A face of β-strands rich in threonine, valine and isoleucine poses an awkward chemical problem. Its side chains are short, and hydroxyl groups are mixed in with the hydrocarbon, so a binder must cover the greasy patches without leaving polar groups buried and unpaired. The site on this target, a bacterial DUF1579 domain-containing protein, was such a surface.

Target sequence: MTQPIGQKAAIPNKSLEQFRVLVGTWDTVGTHPLVPEAKVHGRVSFEWIEGGAFLIERSEINDDPRFPSGLAIFGHDDDQEDCTIVYFDSRGVSRVIHTTLQDNVWKQWRNAPGFSQRSTTTISADGNSMTSVGELSKDGKTWEGDLSLIYTRVK

Starting minibinder, 86 residues: SLGKYPSFVVAVLLKIEVLLESADLKNPEHKRLSKELKKLAKEVREEAERIKKSSLSAEEKREARQKLSQKYMEKAFAIEKKMNAS

Folding the sequences together gives this model.
């Protein structure tokens, strides 16, 4: 019998090490095609939980109630090559999202019949800024704009 | 406004706007860098218009906009670094 409770993985979890650059707190400024004249402001944090086994993201938009707050946990399915995010938001939506981070580009995607989503986030060389472009598709062939976000690391 | 631009173009223009809004115009270096940012924004809009008017397919236009975004985002990050150092 093993005793896993007192034995924590090193930080970061090896399978999630690529996401270490995300750790910390970020101020966000965003825009969405459905509200094109408004900028929205928020905050996102990423931190290790369960002794480094998982990364958790918490997000919110502070100045427009039309945008949900969110919670997401990064993990790795040992039968898959890509990491996954289990995402939840204040609308009661839950989704499983695939994700990678290579060469300062963080990608997220979800392919589902009738509604696919993807985002591409470019991270500055010093790791203190990143910019996200979100897109969605209703047919898997044509893509429309979704939420775009500018992240600035909080000092 | 940003709402008339495709997503990859919006992202670059939004980044530039955020940097312009954060600049301290009493700082001479920030003032100089703000002029550079305005020039970059103009270039982005001009290139976006060229892509829009081109005969490229929809997917080719998206790829061109993504490349435009990558190029100008790198420039915006470089200016941001200079602003933070001054």
């Amino acid at each position: 019998m093993t005793q896993p409770i007192g034995q924590k993985a090193a930080i970061p979890n090896k399978s999630l090490e690529q996401f270490r650059v995300l750790v910390g707190t970020w101020d966000t400024v965003g825009t969405h095609p459905l509200v094109p004249e408004a900028k929205v402001h928020g905050r996102v944090s990423f931190e290790w939980i369960e002794g480094g086994a998982f990364l958790i993201e918490r997000s919110e938009i502070n100045d427009d109630p039309r945008f949900p707050s969110g919670l997401a946990i990064f993990g790795h399915d040992d039968d898959q090559e890509d990491c996954t995010i289990v995402y939840f938001d204040s609308r009661g939506v839950s989704r499983v999202i695939h994700t990678t981070l290579q060469d300062n580009v963080w990608k997220q995607w979800r392919n589902a019949p009738g509604f696919s989503q993807r985002s591409t986030t470019t991270i500055s060389a010093d790791g203190n800024s990143m910019t996200s472009v979100g897109e969605l598709s209703k047919d898997g062939k044509t893509w429309e704009g979704d939420l775009s976000l500018i992240y600035t690391r909080v000092k | 406004s940003l709402g008339k631009y495709p997503s990859f173009v919006v992202a670059v223009l939004l980044k530039i706007e955020v940097l312009l809004e954060s600049a301290d115009l009493k700082n001479p270096e920030h003032k100089r860098l703000s002029k550079e940012l305005k020039k970059l924004a103009k270039e982005v809009r001009e290139e976006a218009e060229r892509i829009k008017k081109s005969s490229l397919s929809a997917e080719e236009k998206r790829e061109a906009r993504q490349k435009l975004s990558q190029k100008y985002m790198e420039k915006a990050f470089a200016i941001e670094k200079k602003m933070n150092a001054s």

All structures and binding effects described here were inferred by computation, and none was measured.

The starting binder met the target with two helices. On helix 1, Phe8, Leu14, Lys15 and Val18 covered a patch that included target Val29, Val133 and Ile150, while Glu17 and Glu21 formed salt bridges with target Lys39. Helix 3 contributed Arg62, Met73, Phe77 and Glu80. This sequence was the first running best, and each design was made from the running best of the moment.

When F8L and R62V were made together, predicted affinity fell steeply. Binder Phe8 had rested on target Val133, and binder Arg62 had formed a salt bridge with target Glu135, despite the like charge of target Arg118 nearby. The variant could not be placed reliably on the target. Losing the ring, the salt bridge or both may have been responsible.

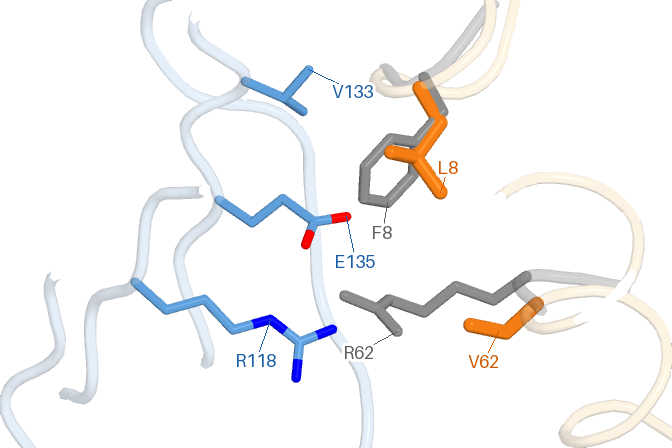
Edits F8L and R62V, with old side chains in gray, new ones in orange, and target Arg118, Val133 and Glu135 in blue. Each close-up shows one of several predicted models, with close polar atoms joined by dashes; the text counts only contacts that most of the models share.

As a variant of the running best, K15A was predicted to be a much weaker binder. Lys15 on helix 1 had lain against target Ile150, and with alanine no dependable complex emerged. Lysine carries a long hydrocarbon stem beneath its charge, and a lone methyl group probably could not replace that packing.

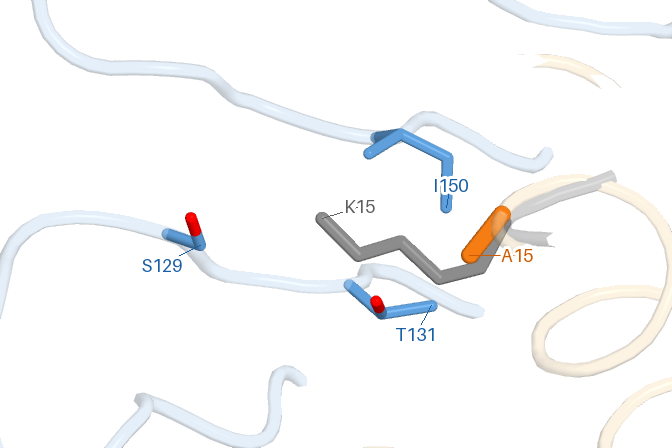
Edit K15A with target Ser129, Thr131 and Ile150.

The modelled interface for E80G was far worse than that of the running best. Glu80 on helix 3 had made a hydrogen bond to target Ser129, and the variant had no well-defined binding position. Glycine lacks a side chain for that bond and also tends to loosen helices, and either effect could have mattered.

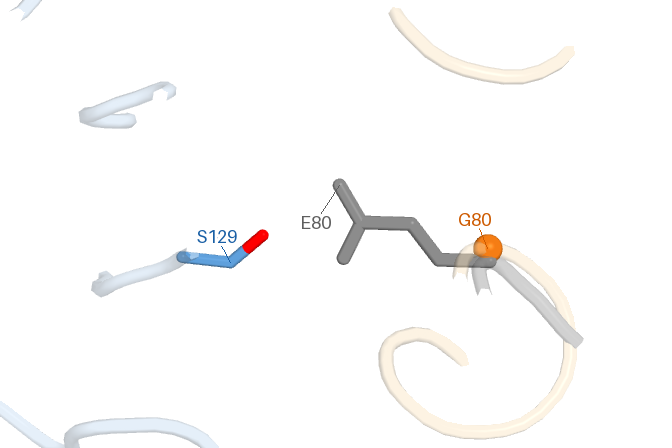
Edit E80G, overlaid on the earlier design's pose, with target Ser129.

Binding was computed for S7R with F77I, a pair that hurt it badly. Ser7 on helix 1 had only grazed the target around Val133, Gly134 and Ser148, whereas Phe77 on helix 3 had spread across target Thr122, Ile123, Ser124 and Ser129. No trustworthy arrangement was found for the variant. Arginine may have been too bulky, or isoleucine a poor substitute for a flat ring.

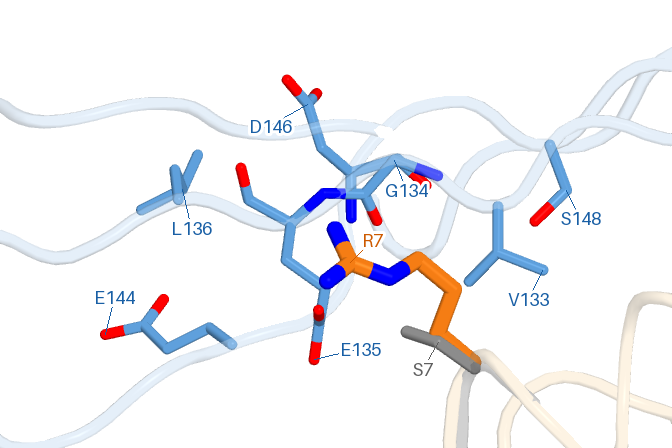
Edit S7R, overlaid on the earlier design's pose, with target residues including Val133, Gly134, Glu135 and Ser148.

The calculation placed G3L with E80T far below the running best. Binder Gly3, in a loop, had brushed target Pro36, and the variant's placement was too uncertain to show new contacts. Threonine can form hydrogen bonds but may have lacked the reach of binder Glu80 toward target Ser129. Leucine could also have restricted the loop. The starting sequence remained the running best.

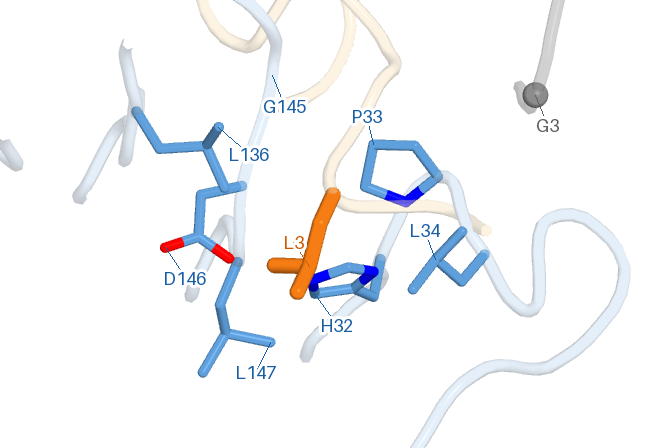
Edit G3L, overlaid on the earlier design's pose, with target residues including His32, Pro33, Leu34 and Leu147.

With S69Y, predicted affinity climbed sharply. Ser69 on helix 3 had made no lasting contact, but tyrosine lay against target Thr122 and Val133 and formed hydrogen bonds to target Thr122 and the backbone of target Thr131. Binder Ser7 also gained a hydrogen bond to target Glu135. Tyrosine plausibly suited this mixed surface because its ring covered methyl groups while its hydroxyl found polar partners. This design became the running best.

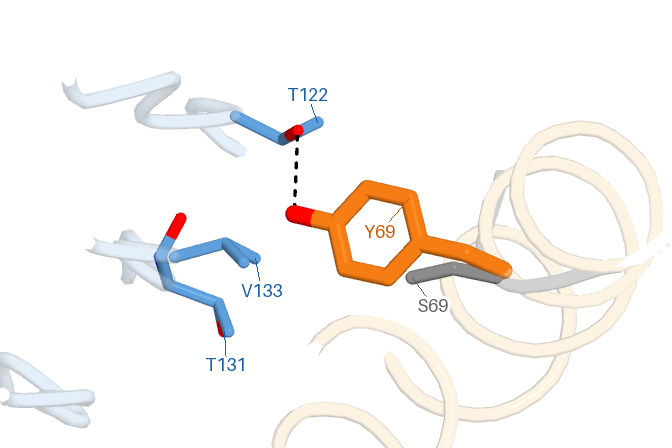
Edit S69Y with target Thr122, Thr131 and Val133.

The K39A variant was expected to bind about as well as the running best. The binder's own Lys39 sat on helix 2, where neither lysine nor alanine steadily touched the target, which probably explained the indifference. The edit was not kept.

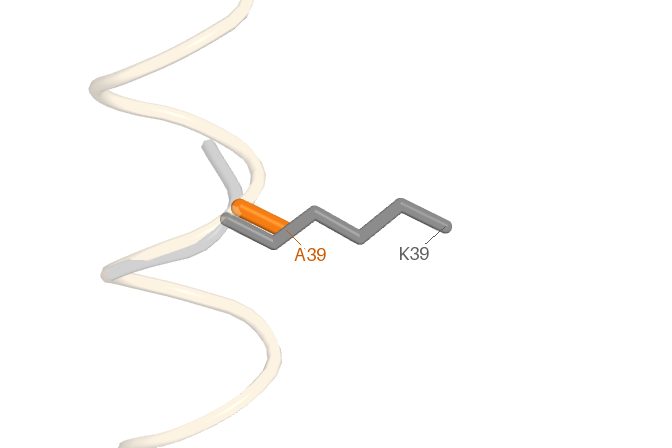
Edit K39A, with no target residue near enough to be drawn.

For F77L, the predicted interface was worse than that of the running best. Of the target residues under the ring of binder Phe77, leucine retained only Ser124, and binder Tyr69 stopped packing against target Thr122. New contacts elsewhere, including a hydrogen bond from binder Lys15 to target Ser129, evidently did not compensate. Hydrophobicity alone seemed insufficient without the breadth of the ring.

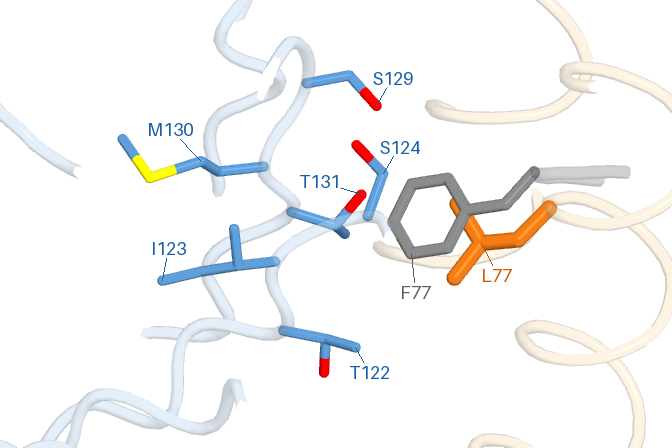
Edit F77L with target Thr122, Ile123, Ser124, Ser129, Met130 and Thr131.

When evaluated together, S22K and E46K neither helped nor hurt predicted binding appreciably. Ser22 on helix 1 had had no regular partner, and lysine there only skimmed target Thr152. Position 46 on helix 2 stayed out of the interface with either charge. Neither edit was carried forward.

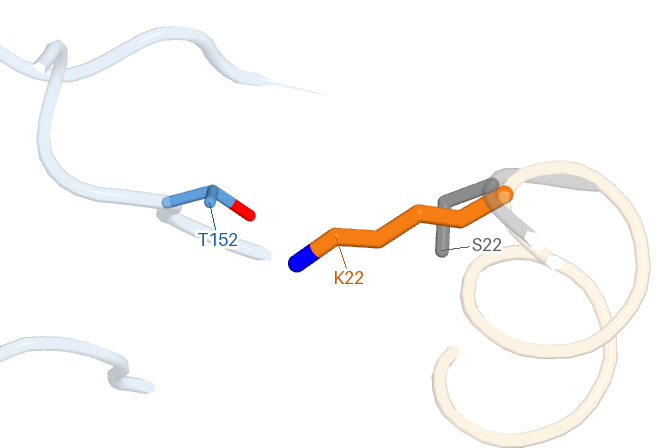
Edit S22K with target Thr152.

Modelling put S1V with M73Q far below the running best. Ser1, at the binder's tip, had been in faint contact with target Pro36 and Glu37, while Met73 on helix 3 had pressed against target Thr122 and Thr131. The variant gave no convincing complex. Trading a nonpolar side chain for an amide within the interface was the likelier cause, although the edits were not tested separately.

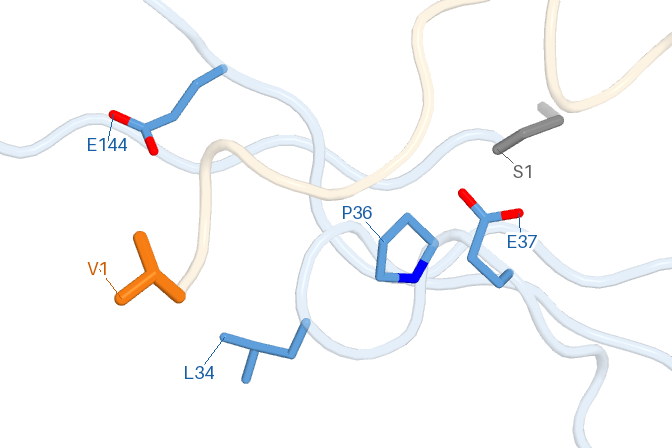
Edit S1V, overlaid on the earlier design's pose, with target Leu34, Pro36, Glu37 and Glu144.

When V18I was made, the binder's computed affinity dropped. Isoleucine on helix 1 touched target Val29 and Ile150 just as valine had, while the hydrogen bond from binder Ser7 to target Glu135 disappeared. The local contacts did not explain the loss, though the extra carbon may have nudged the helix.

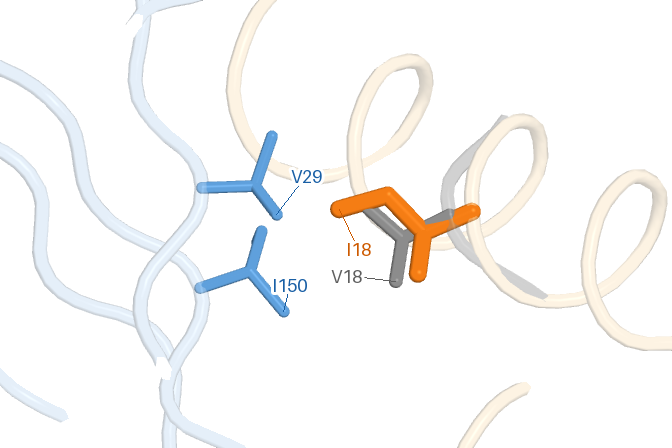
Edit V18I with target Val29 and Ile150.

The design carrying R62Y and F77S was a far weaker binder than the running best in the prediction. Binder Tyr62 gave up the salt bridge but formed hydrogen bonds to target Arg118 and Glu135 and leaned on the latter. Binder Ser77 made no sustained contact, and binder Tyr69 lost both hydrogen bonds and its packing against target Thr122. Helix 1 picked up some contacts, but removing the Phe77 ring probably cost helix 3 much more.

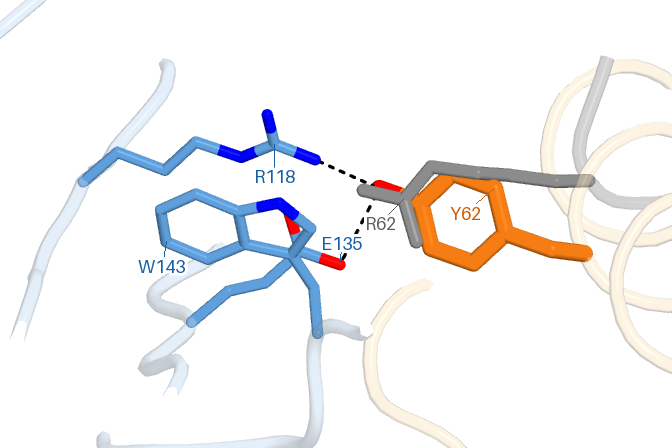
Edit R62Y with target Arg118, Glu135 and Trp143.

The interface computed for E80Y was much poorer than that of the running best. Binder Glu80 had bonded to target Ser129, and with tyrosine the binder could not be positioned with confidence. Glycine, threonine and tyrosine had now all appeared here in poorly ranked designs, suggesting a need for glutamate's particular reach or charge.

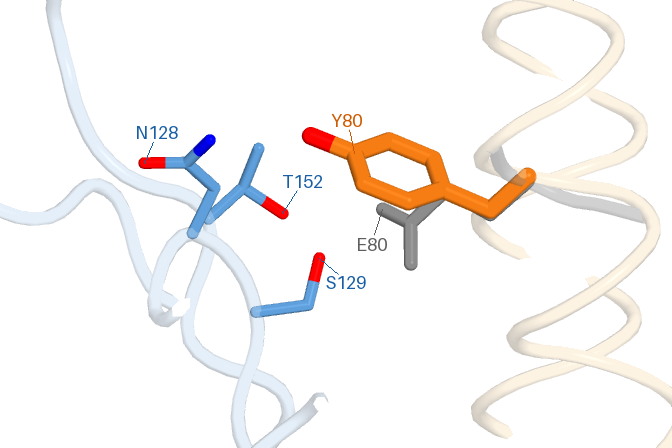
Edit E80Y, overlaid on the earlier design's pose, with target Asn128, Ser129 and Thr152.

Binding was modelled for F77Q, which hurt it severely. Like leucine, glutamine kept only target Ser124 among the ring's partners. New contacts from binder Lys15 to target Ser129 and from binder Tyr69 to target Thr131 did not rescue it. The larger penalty than for leucine suggested that nonpolar character mattered here as well as shape.

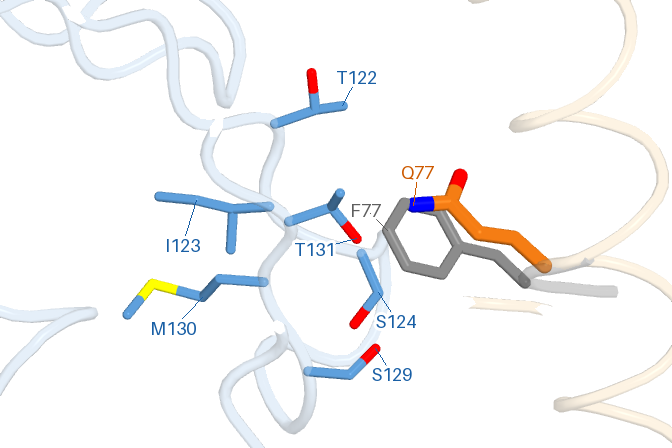
Edit F77Q with target Thr122, Ile123, Ser124, Ser129, Met130 and Thr131.

The prediction placed S22R with E74Q above the running best. Neither original residue had engaged the target consistently. Arg22 on helix 1 now made a hydrogen bond to target Thr152, which lysine had only skimmed, and Gln74 on helix 3 lightly touched target Thr122. Arginine's long reach and multiple hydrogen bond donors offered a plausible explanation, but credit could not be assigned to either edit alone. Both joined S69Y in the running best.

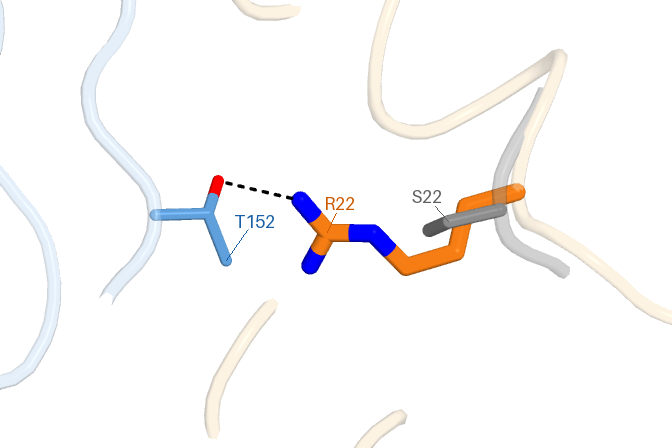
Edit S22R with target Thr152.

With R62Y and Y69N together, predicted affinity was roughly preserved. Binder Asn69 lost tyrosine's hydrogen bonds and scarcely reached target Thr122 and Val133. Binder Tyr62 again bonded to target Arg118 and Glu135, without arginine's like charge, and binder Phe8 gained contact with target Thr120. A gain at position 62 may have offset a loss at 69, but neither edit was isolated, and neither was kept.

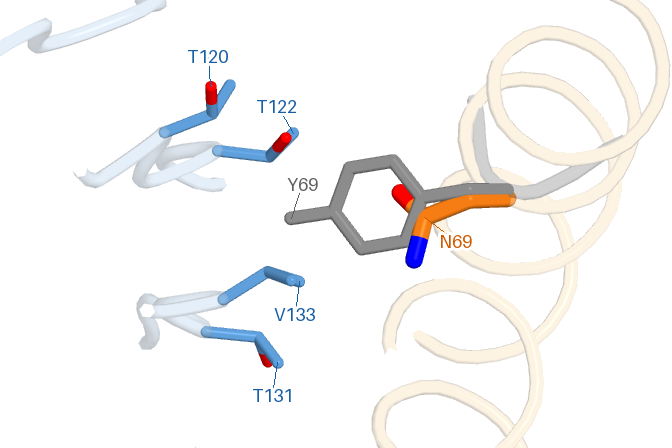
Edit Y69N with target Thr120, Thr122, Thr131 and Val133.

As a variant of the running best, A11G was predicted to be a stronger binder. Ala11 on helix 1 had grazed target Thr131, Val133, Ser148 and Ile150, and glycine grazed all but Ser148. The larger changes came from its neighbours: binder Ser7 settled against target Glu135, binder Phe8 reached target Thr120, and binder Leu14 exchanged target Val29 for Ser148. Removing a methyl group may have let the helix sit closer to the strands. The edit was kept.

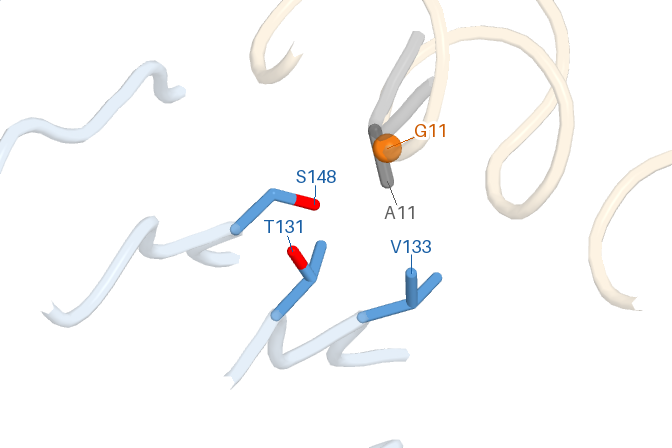
Edit A11G with target Thr131, Val133 and Ser148.

The best design overall carried A11G, S22R, S69Y and E74Q. It was predicted to bind far better than the start, and its interface was modelled with confidence.

Final sequence: SLGKYPSFVVGVLLKIEVLLERADLKNPEHKRLSKELKKLAKEVREEAERIKKSSLSAEEKREARQKLYQKYMQKAFAIEKKMNAS

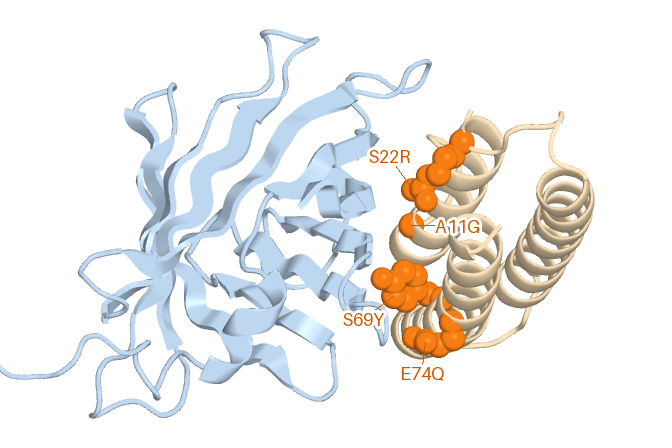
The whole final complex, with the target in pale blue, the binder in pale orange and the side chains that differ from the start as orange spheres.

The predictions favored two helices fitted closely to the target's strands. On helix 1, that meant nonpolar packing from Phe8, Leu14, Val18 and the stem of Lys15, with small residues at positions 7 and 11. Binder Glu17 and Glu21 supplied acidic partners for target Lys39, and binder Arg22 reached target Thr152.

On helix 3, they favored a broad nonpolar ring at position 77, glutamate at 80 for target Ser129, methionine at 73, and tyrosine at 69 to combine packing with hydrogen bonds. Binder Gln70 added a hydrogen bond to target Thr122, and position 62 appeared to suit a side chain able to bond to target Glu135. The predictions argued against trimming binder Lys15 to alanine, enlarging Val18, or replacing Phe77 or Glu80, and the edits tried on helix 2 brought no evident benefit.